# An antibody Fv against region 4 of Chitinophaga sigma-70

A helical arginine stands out on this target, region 4 of sigma-70 from Chitinophaga, because both chains of the starting antibody reach it. All structures and binding changes here come from computational prediction, not experiment.

Target: MKETILDKKLQEIASSNWEQFVHLIGGEAIIKAKICLLRQNNHSYGEIKNRLGITEDRVRYGCAKCDTNKQSQ

Starting design: VH: EVHLLESGGNLVQPGGSLRLSCAASGFTFSYYFMSWVRQAPGKGLEWVSGVHPEGGRTDYADAVKGRFTITRDNSKNTLYLQMNSLRAEDTAIYYCAKDKFGYGDLLFSSWGQGTLVTVSS VL: DIQMTQSPSSLSASVGDRVTITCQASQDIRYYLAWYQQKPGKAPELRIYDASRLHTGVPSRFSGSGSGTDFTFTISSLQPEDIATYYCQQSLEAPLTFGPGTKVDIK

Modelled complex:
Amino acid sequence: MKETILDKKLQEIASSNWEQFVHLIGGEAIIKAKICLLRQNNHSYGEIKNRLGITEDRVRYGCAKCDTNKQSQ
Amino acid sequence: EVHLLESGGNLVQPGGSLRLSCAASGFTFSYYFMSWVRQAPGKGLEWVSGVHPEGGRTDYADAVKGRFTITRDNSKNTLYLQMNSLRAEDTAIYYCAKDKFGYGDLLFSSWGQGTLVTVSS
Amino acid sequence: DIQMTQSPSSLSASVGDRVTITCQASQDIRYYLAWYQQKPGKAPELRIYDASRLHTGVPSRFSGSGSGTDFTFTISSLQPEDIATYYCQQSLEAPLTFGPGTKVDIK
Repeated sequence: MKETILDKKLQEIASSNWEQFVHLIGGEAIIKAKICLLRQNNHSYGEIKNRLGITEDRVRYGCAKCDTNKQSQ
Repeated sequence: EVHLLESGGNLVQPGGSLRLSCAASGFTFSYYFMSWVRQAPGKGLEWVSGVHPEGGRTDYADAVKGRFTITRDNSKNTLYLQMNSLRAEDTAIYYCAKDKFGYGDLLFSSWGQGTLVTVSS
Repeated sequence: DIQMTQSPSSLSASVGDRVTITCQASQDIRYYLAWYQQKPGKAPELRIYDASRLHTGVPSRFSGSGSGTDFTFTISSLQPEDIATYYCQQSLEAPLTFGPGTKVDIK
């Protein structure tokens, strides 16, 4: 087994107690992850903006971060 | 343990106003997209309005734009719907509904029991 | 606005029967579709989200499938407590919209 006890506990919280998981990592991190996942699934900037109820600047910034990570792979 | 309780439904005349409230408990209110969904007697479900977490961006069904205003007070765990210029077709049970995961899933995972609004002369 | 339709408007079936309800969206909504059950006199309850994922605590006899514009909700073996009206809802974008509902009765 490669996972530490702490890593396993974090995975269990994420899968079984979503509110605690959001509280631990923060709403901003959740939004950034959702921007990236929606972008990777071919959603337009406008669709991401309207679905998440956030500003266009936040969408563009999050998408730019996601695209850059893809390129550096 | 999620609990949503609507109040404020009443009988009003056309052109009148009402303010609905939804008291929420058992979850972190500020994380969730919150909505009002209505159901006219013997009819289907109709989404009325929603408000996104934290930033407060609001959206409305066309039928209520300019007449209804959704607000939230995160310090009181309360959702509001101010209804102005009421019409007979606004007669319905009004439900408060909570998103499933928060932050833009646009689902209705928990519902209150509803409050009845009757618009009749 | 995304219009949702459902078929049939009502049905009657026997306990143990397989029940199938369909839902169509006026435009591509990918997998952003939910199904709700509403028993008489009660608030609606979420059963399926993202077209095919069971909401927490929902019995495995309920299932959903489809993507794009055509979706299906299935009860594999109808039980007496499944008497309800079933609604689909697109969860892609506001204004959020519901189908007109399908009433399911036991004959």

Binder residues are marked HC (heavy chain) or LC (light chain) and numbered sequentially along each chain. Unmarked residues, such as that arginine, R51, belong to the target. Each step modifies the incumbent, the best design so far.

## Step 1: HC Y103L and LC Y32A

Would these substitutions make the predicted complex more or less stable?

Result: Much less stable, with no reliable pose. In the incumbent, HC Y103 in CDR-H3 lies against G27, I30 and I31, while LC Y32 in CDR-L1 hydrogen-bonds to H43 and rests on R51. Smaller side chains probably cover these surfaces poorly, though either substitution could be responsible.

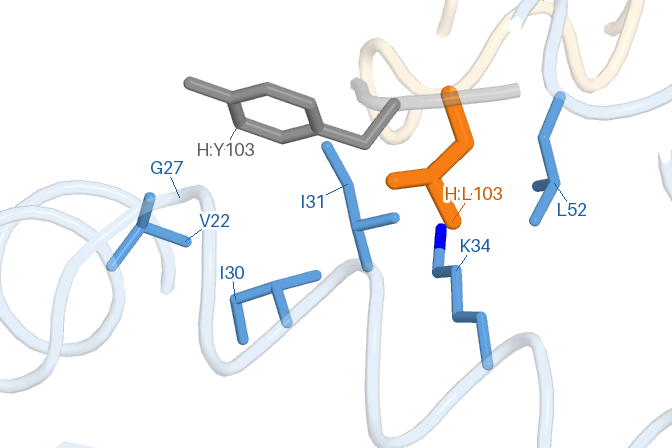
HC Y103L overlaid on the earlier pose near I30, I31 and K34, with the old side chain gray, the new one orange and target residues blue. Each close-up shows one of several predicted models, with close polar atoms joined by dashes; the description keeps to bonds found in a majority of the models.

## Step 2: HC D105W and LC R30S

Does this pair weaken the predicted interaction?

Result: Yes, greatly, and no dependable pose emerges. Tryptophan cannot replace the salt bridge from HC D105 to K34. Serine is probably too short to reach the N41 and N42 backbone, which LC R30 hydrogen-bonds.

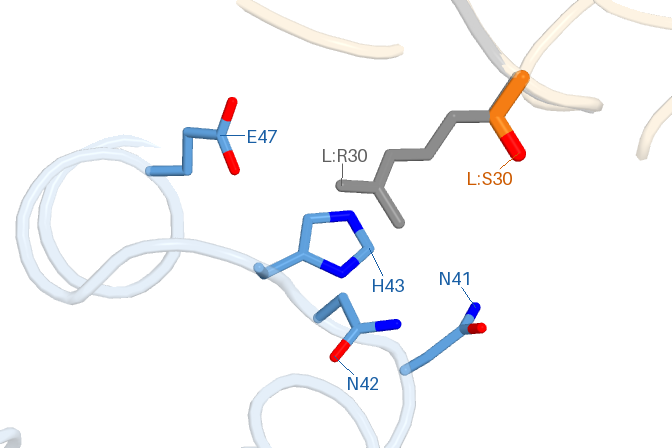
LC R30S overlaid on the earlier pose near N41, N42, H43 and E47.

## Step 3: HC R57W and LC Y32E

What happens to predicted binding with these substitutions?

Result: It stays about level. In CDR-H2, HC W57 trades arginine's hydrogen bond to N50 for one to the G53 backbone and lies along G53, I54 and T55. LC E32 keeps the H43 contacts and forms a salt bridge with R51, but LC R30 loses its hold on N41 and H43. Gains and losses may cancel, and the incumbent stays.

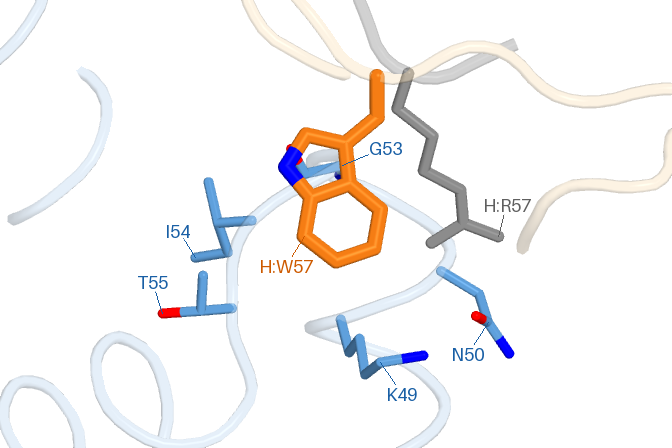
HC R57W beside N50, G53, I54 and T55.

## Step 4: HC F101Y

Is this variant predicted to be affinity-enhancing, affinity-reducing or neutral?

Result: Affinity-enhancing, and it becomes the incumbent. Both rings sit against W18, and the backbone hydrogen bond to W18 now comes from HC G102 instead. The added hydroxyl has no evident partner, so the contacts leave the gain unexplained.

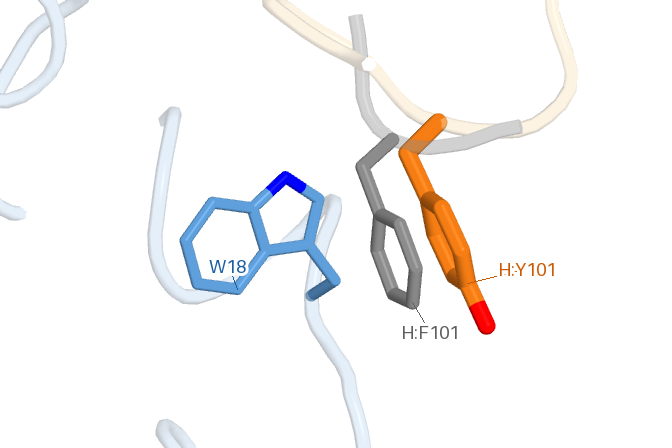
HC F101Y beside W18.

## Step 5: HC Y32S and HC G102R

Is this variant a poorer predicted binder than the incumbent?

Result: Yes, poorer. Shortening HC Y32 in CDR-H1 removes its hydrogen bond to E19. HC R102 forms a salt bridge with E19 and touches V22, but its backbone bond moves from W18 to K34, and HC D105 loses its bridge to K34. The new charge pair apparently cannot offset the other changes.

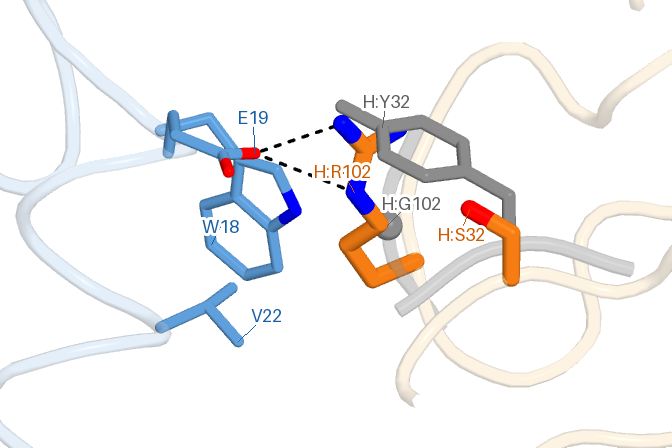
HC G102R and HC Y32S near W18, E19 and V22.

## Step 6: LC Y32F and LC S91T

Would the modelled complex be more or less stable with this pair?

Result: About equally stable, so the incumbent stays. LC F32 still rests on H43 and R51 without the hydroxyl's hydrogen bond, and LC T91 in CDR-L3 keeps the backbone bond to R51. The bridge from HC D105 to K34 disappears too, suggesting that neither lost bond is essential.

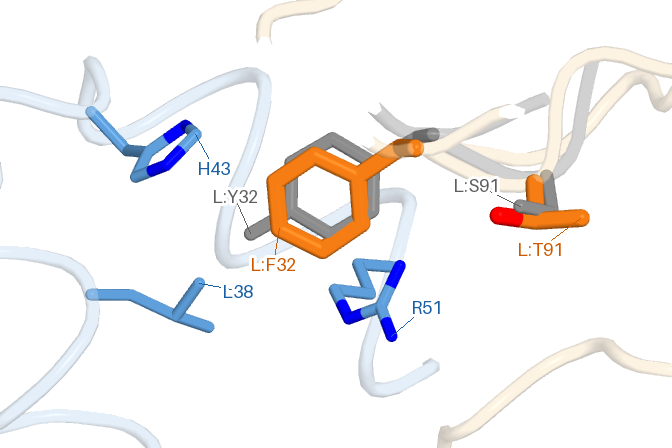
LC Y32F and LC S91T near L38, H43 and R51.

## Step 7: HC G102I and LC S91Q

Do these substitutions weaken the predicted interaction?

Result: Yes, they weaken it. HC I102 gains contact with E19 and V22, and LC Q91 keeps the backbone bond to R51. However, HC Y101 leaves W18, LC L92 loses its bond to R51, and the K34 salt bridge breaks. The added bulk may displace neighbouring residues.

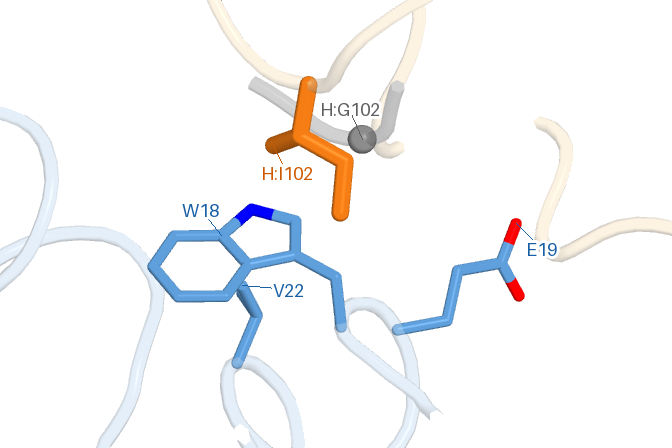
HC G102I near W18, E19 and V22.

## Step 8: HC F27D and LC S91N

How does predicted binding respond to this pair?

Result: It falls sharply, leaving no trustworthy pose. HC F27 only grazes E19, but aspartate there could repel that glutamate or unsettle CDR-H1. Asparagine might also disturb the backbone bond from LC S91 to R51. The two effects cannot be separated.

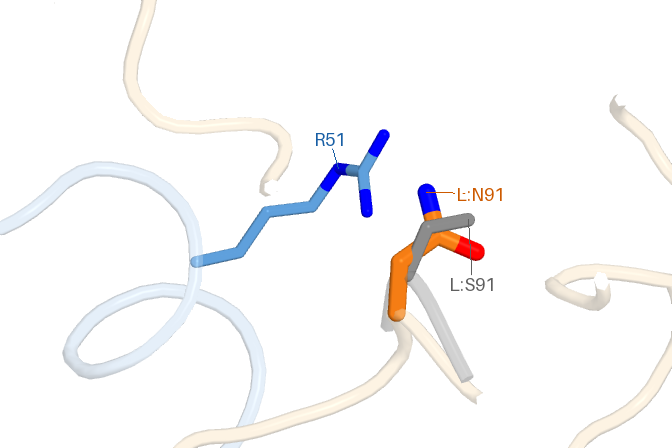
LC S91N overlaid on the earlier pose beside R51.

## Step 9: LC R30L and LC S91G

Does the prediction class this variant as affinity-enhancing, affinity-reducing or neutral?

Result: Strongly affinity-reducing. In the incumbent, LC R30 bonds to the N41 and N42 backbone and pairs with E47, whereas leucine merely brushes H43. LC G91 keeps the R51 bond, but HC T28 and HC Y32 lose their hydrogen bonds to E19. Losing arginine's reach and charge is a plausible cause, though glycine may contribute.

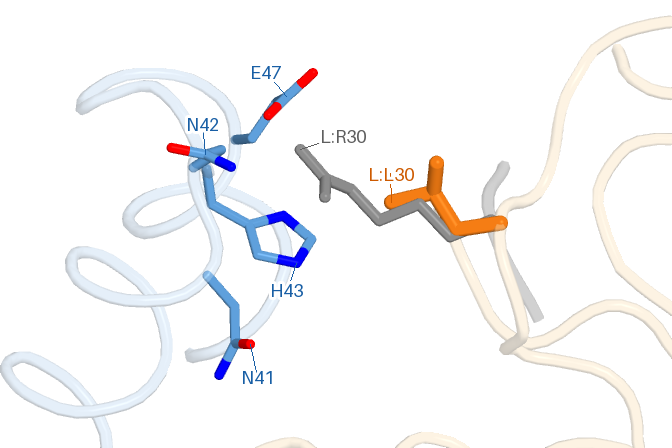
LC R30L near N41, N42, H43 and E47.

## Step 10: LC S91Y

Is this variant expected to bind more poorly than the incumbent?

Result: Yes, far more poorly, with no credible pose. LC S91 binds R51 through its backbone, so the likely problem is a lack of room for the ring.

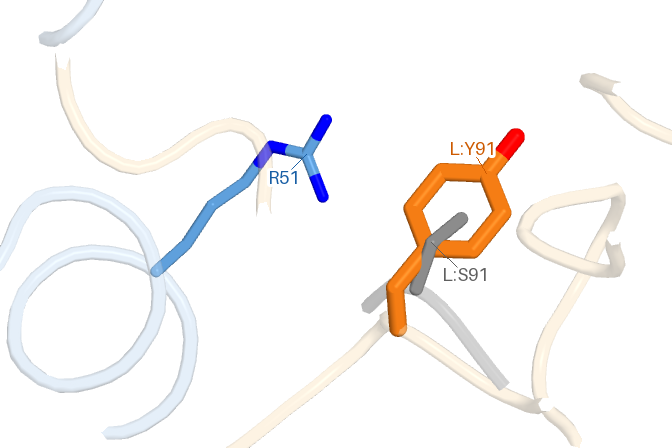
LC S91Y overlaid on the earlier pose beside R51.

## Step 11: LC R30S and LC E93P

Would these substitutions leave the predicted complex more or less stable?

Result: Much less stable, and the pose is uncertain. Serine gives up the charge that pairs with E47. Proline replaces LC E93, which lies against N50, and may distort CDR-L3. Every variant so far lacking LC R30 fares badly, although each carries a second substitution.

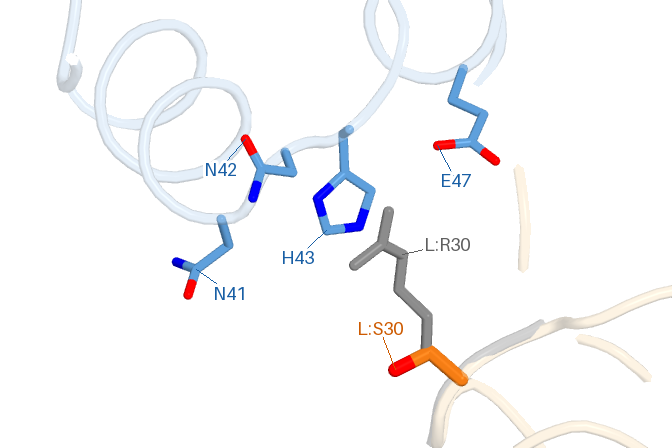
LC R30S overlaid on the earlier pose near N41, N42, H43 and E47.

## Step 12: HC D105S and LC S91D

Does this pair weaken the modelled interaction?

Result: No, it is essentially unaffected, and the incumbent stays. HC S105 gives up salt bridges to K34 and R51, while LC D91 retains the backbone bond to R51. Either those bridges matter little, or the new aspartate compensates from near R51, though it shows no bridge of its own.

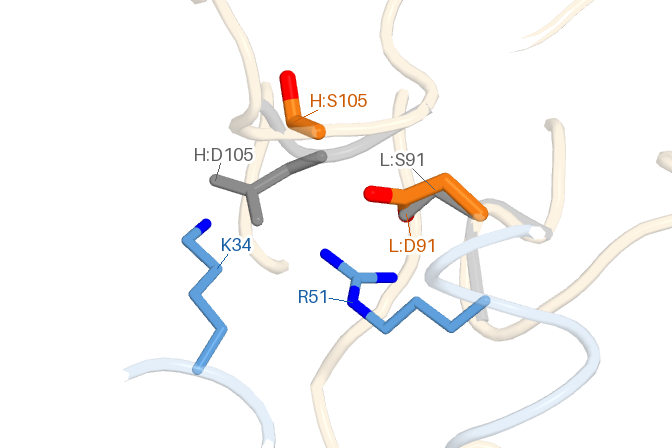
HC D105S and LC S91D near K34 and R51.

## Step 13: HC G104S and LC A94T

What do these substitutions do to predicted binding?

Result: Binding increases, and both carry forward. HC S104 exchanges glycine's backbone bond to K34 for contact with L52. LC T94 keeps a backbone bond to N50 and adds a side-chain one, while HC Y103 gains contact with W18. Small hydroxyl-bearing residues seem to fit here, but neither can be credited alone.

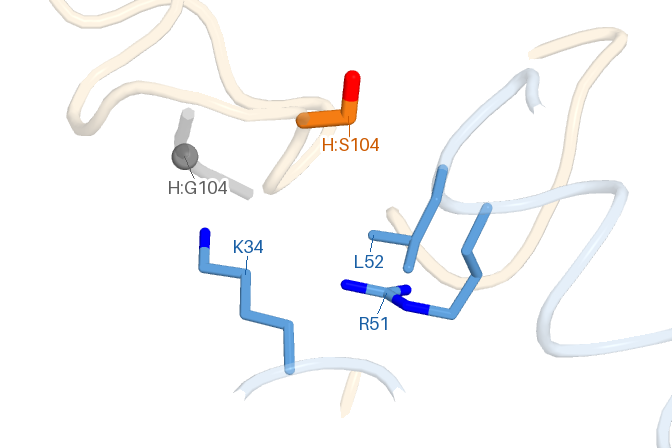
HC G104S near K34, R51 and L52.

## Step 14: HC T28I and HC G102P

Is the computed effect affinity-enhancing, affinity-reducing or neutral?

Result: Affinity-enhancing, giving a new incumbent. HC I28 loses threonine's side-chain bond to E19 but keeps the backbone bond and lies against E19 and H23. HC P102 nestles against W18 and V22 while still bonding to K34, and HC Y103 shifts from W18 to V22. Compact proline may fill this space and stiffen the loop better than arginine or isoleucine, though the gain belongs to the pair.

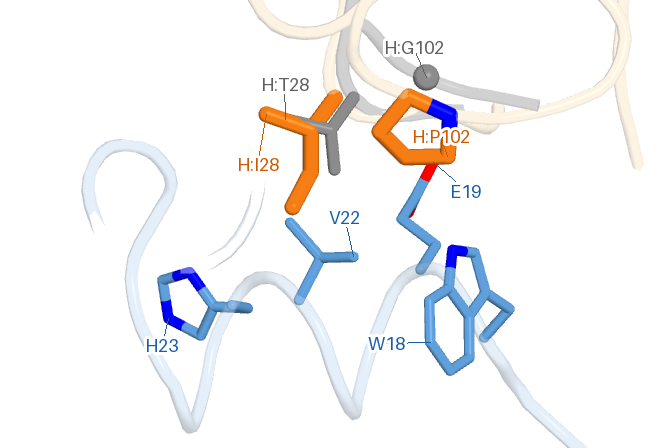
HC G102P and HC T28I near W18, E19, V22 and H23.

## Step 15: HC L106D

Is this variant a poorer predicted binder than the incumbent?

Result: Yes, far poorer, with no reliable pose. HC L106 rests against R51. Although aspartate complements arginine's charge, this position appears to need nonpolar bulk, whether to support R51 or to shape CDR-H3.

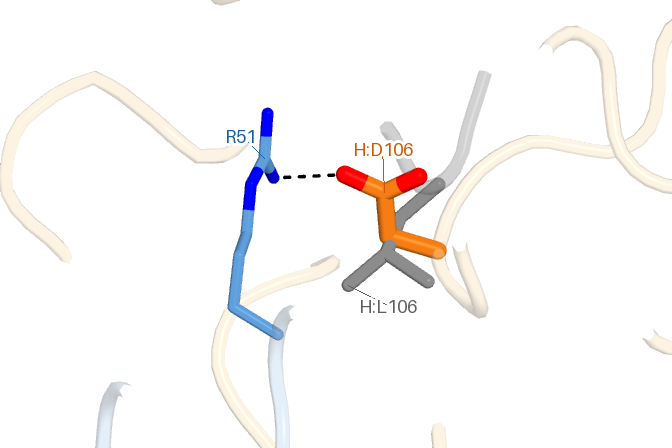
HC L106D overlaid on the earlier pose beside R51.

## Step 16: HC I28Y

Would this substitution make the computed complex more or less stable?

Result: About equally stable, so isoleucine stays. Tyrosine preserves the E19 and H23 contacts and adds a hydrogen bond to Q20. Meanwhile HC Y31 loses contact with E19 and HC P102 with W18, perhaps cancelling the benefit.

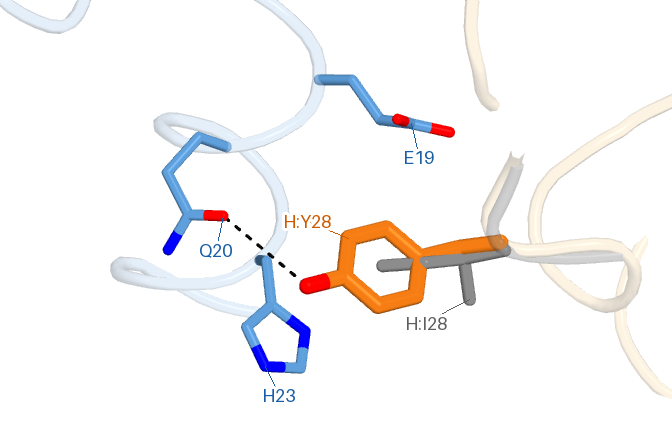
HC I28Y near E19, Q20 and H23.

## Step 17: HC Y103Q and HC S104L

Do these substitutions weaken the predicted interaction?

Result: Yes, severely. HC Q103 still touches G27, I30 and I31 but loses V22, and its polar amide probably suits this patch poorly. HC L104 keeps the L52 contact and adds a backbone bond to K34, yet may crowd CDR-H2, since HC H52 stops resting on L52 and HC R57 loses its bond to the N50 backbone.

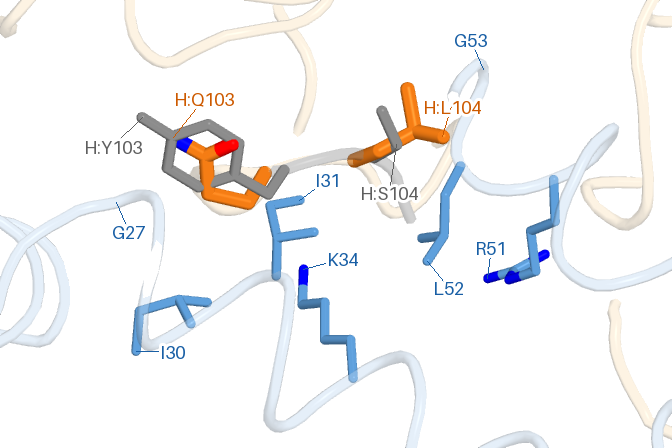
HC Y103Q and HC S104L near I30, I31, K34 and L52.

## What the predictions favor

The best design comes from step 14 and carries HC T28I, HC F101Y, HC G102P, HC G104S and LC A94T. It is predicted to bind far better than the start, with a confidently modelled interface.

Final design: VH: EVHLLESGGNLVQPGGSLRLSCAASGFIFSYYFMSWVRQAPGKGLEWVSGVHPEGGRTDYADAVKGRFTITRDNSKNTLYLQMNSLRAEDTAIYYCAKDKYPYSDLLFSSWGQGTLVTVSS VL: DIQMTQSPSSLSASVGDRVTITCQASQDIRYYLAWYQQKPGKAPELRIYDASRLHTGVPSRFSGSGSGTDFTFTISSLQPEDIATYYCQQSLETPLTFGPGTKVDIK

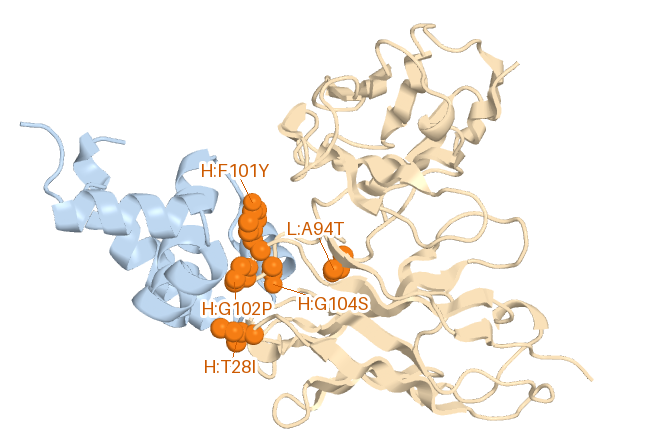
The whole final complex, with the target pale blue, the binder pale orange and side chains that differ from the start as orange spheres.

Along the helical surface from W18 to I31, the predictions favor rings and nonpolar contact: tyrosine at HC 101 and HC 103, proline at HC 102, and isoleucine or tyrosine at HC 28. HC Y32 supplies a hydrogen bond to E19.

Around R51, they favor leucine at HC 106, serine or a similarly compact residue such as threonine at LC 91, and tyrosine at LC 32, where phenylalanine and glutamate are tolerated in their pairings. Arginine at LC 30 reaches N41, N42 and E47, while HC S104 and LC T94 suit L52 and N50. The salt bridge from HC D105 to K34 appears dispensable.

The clearest things to avoid are tyrosine at LC 91 and aspartate at HC 106, each tested alone. Paired substitutions also caution against replacing LC R30 or HC Y103, and against arginine or isoleucine at HC 102.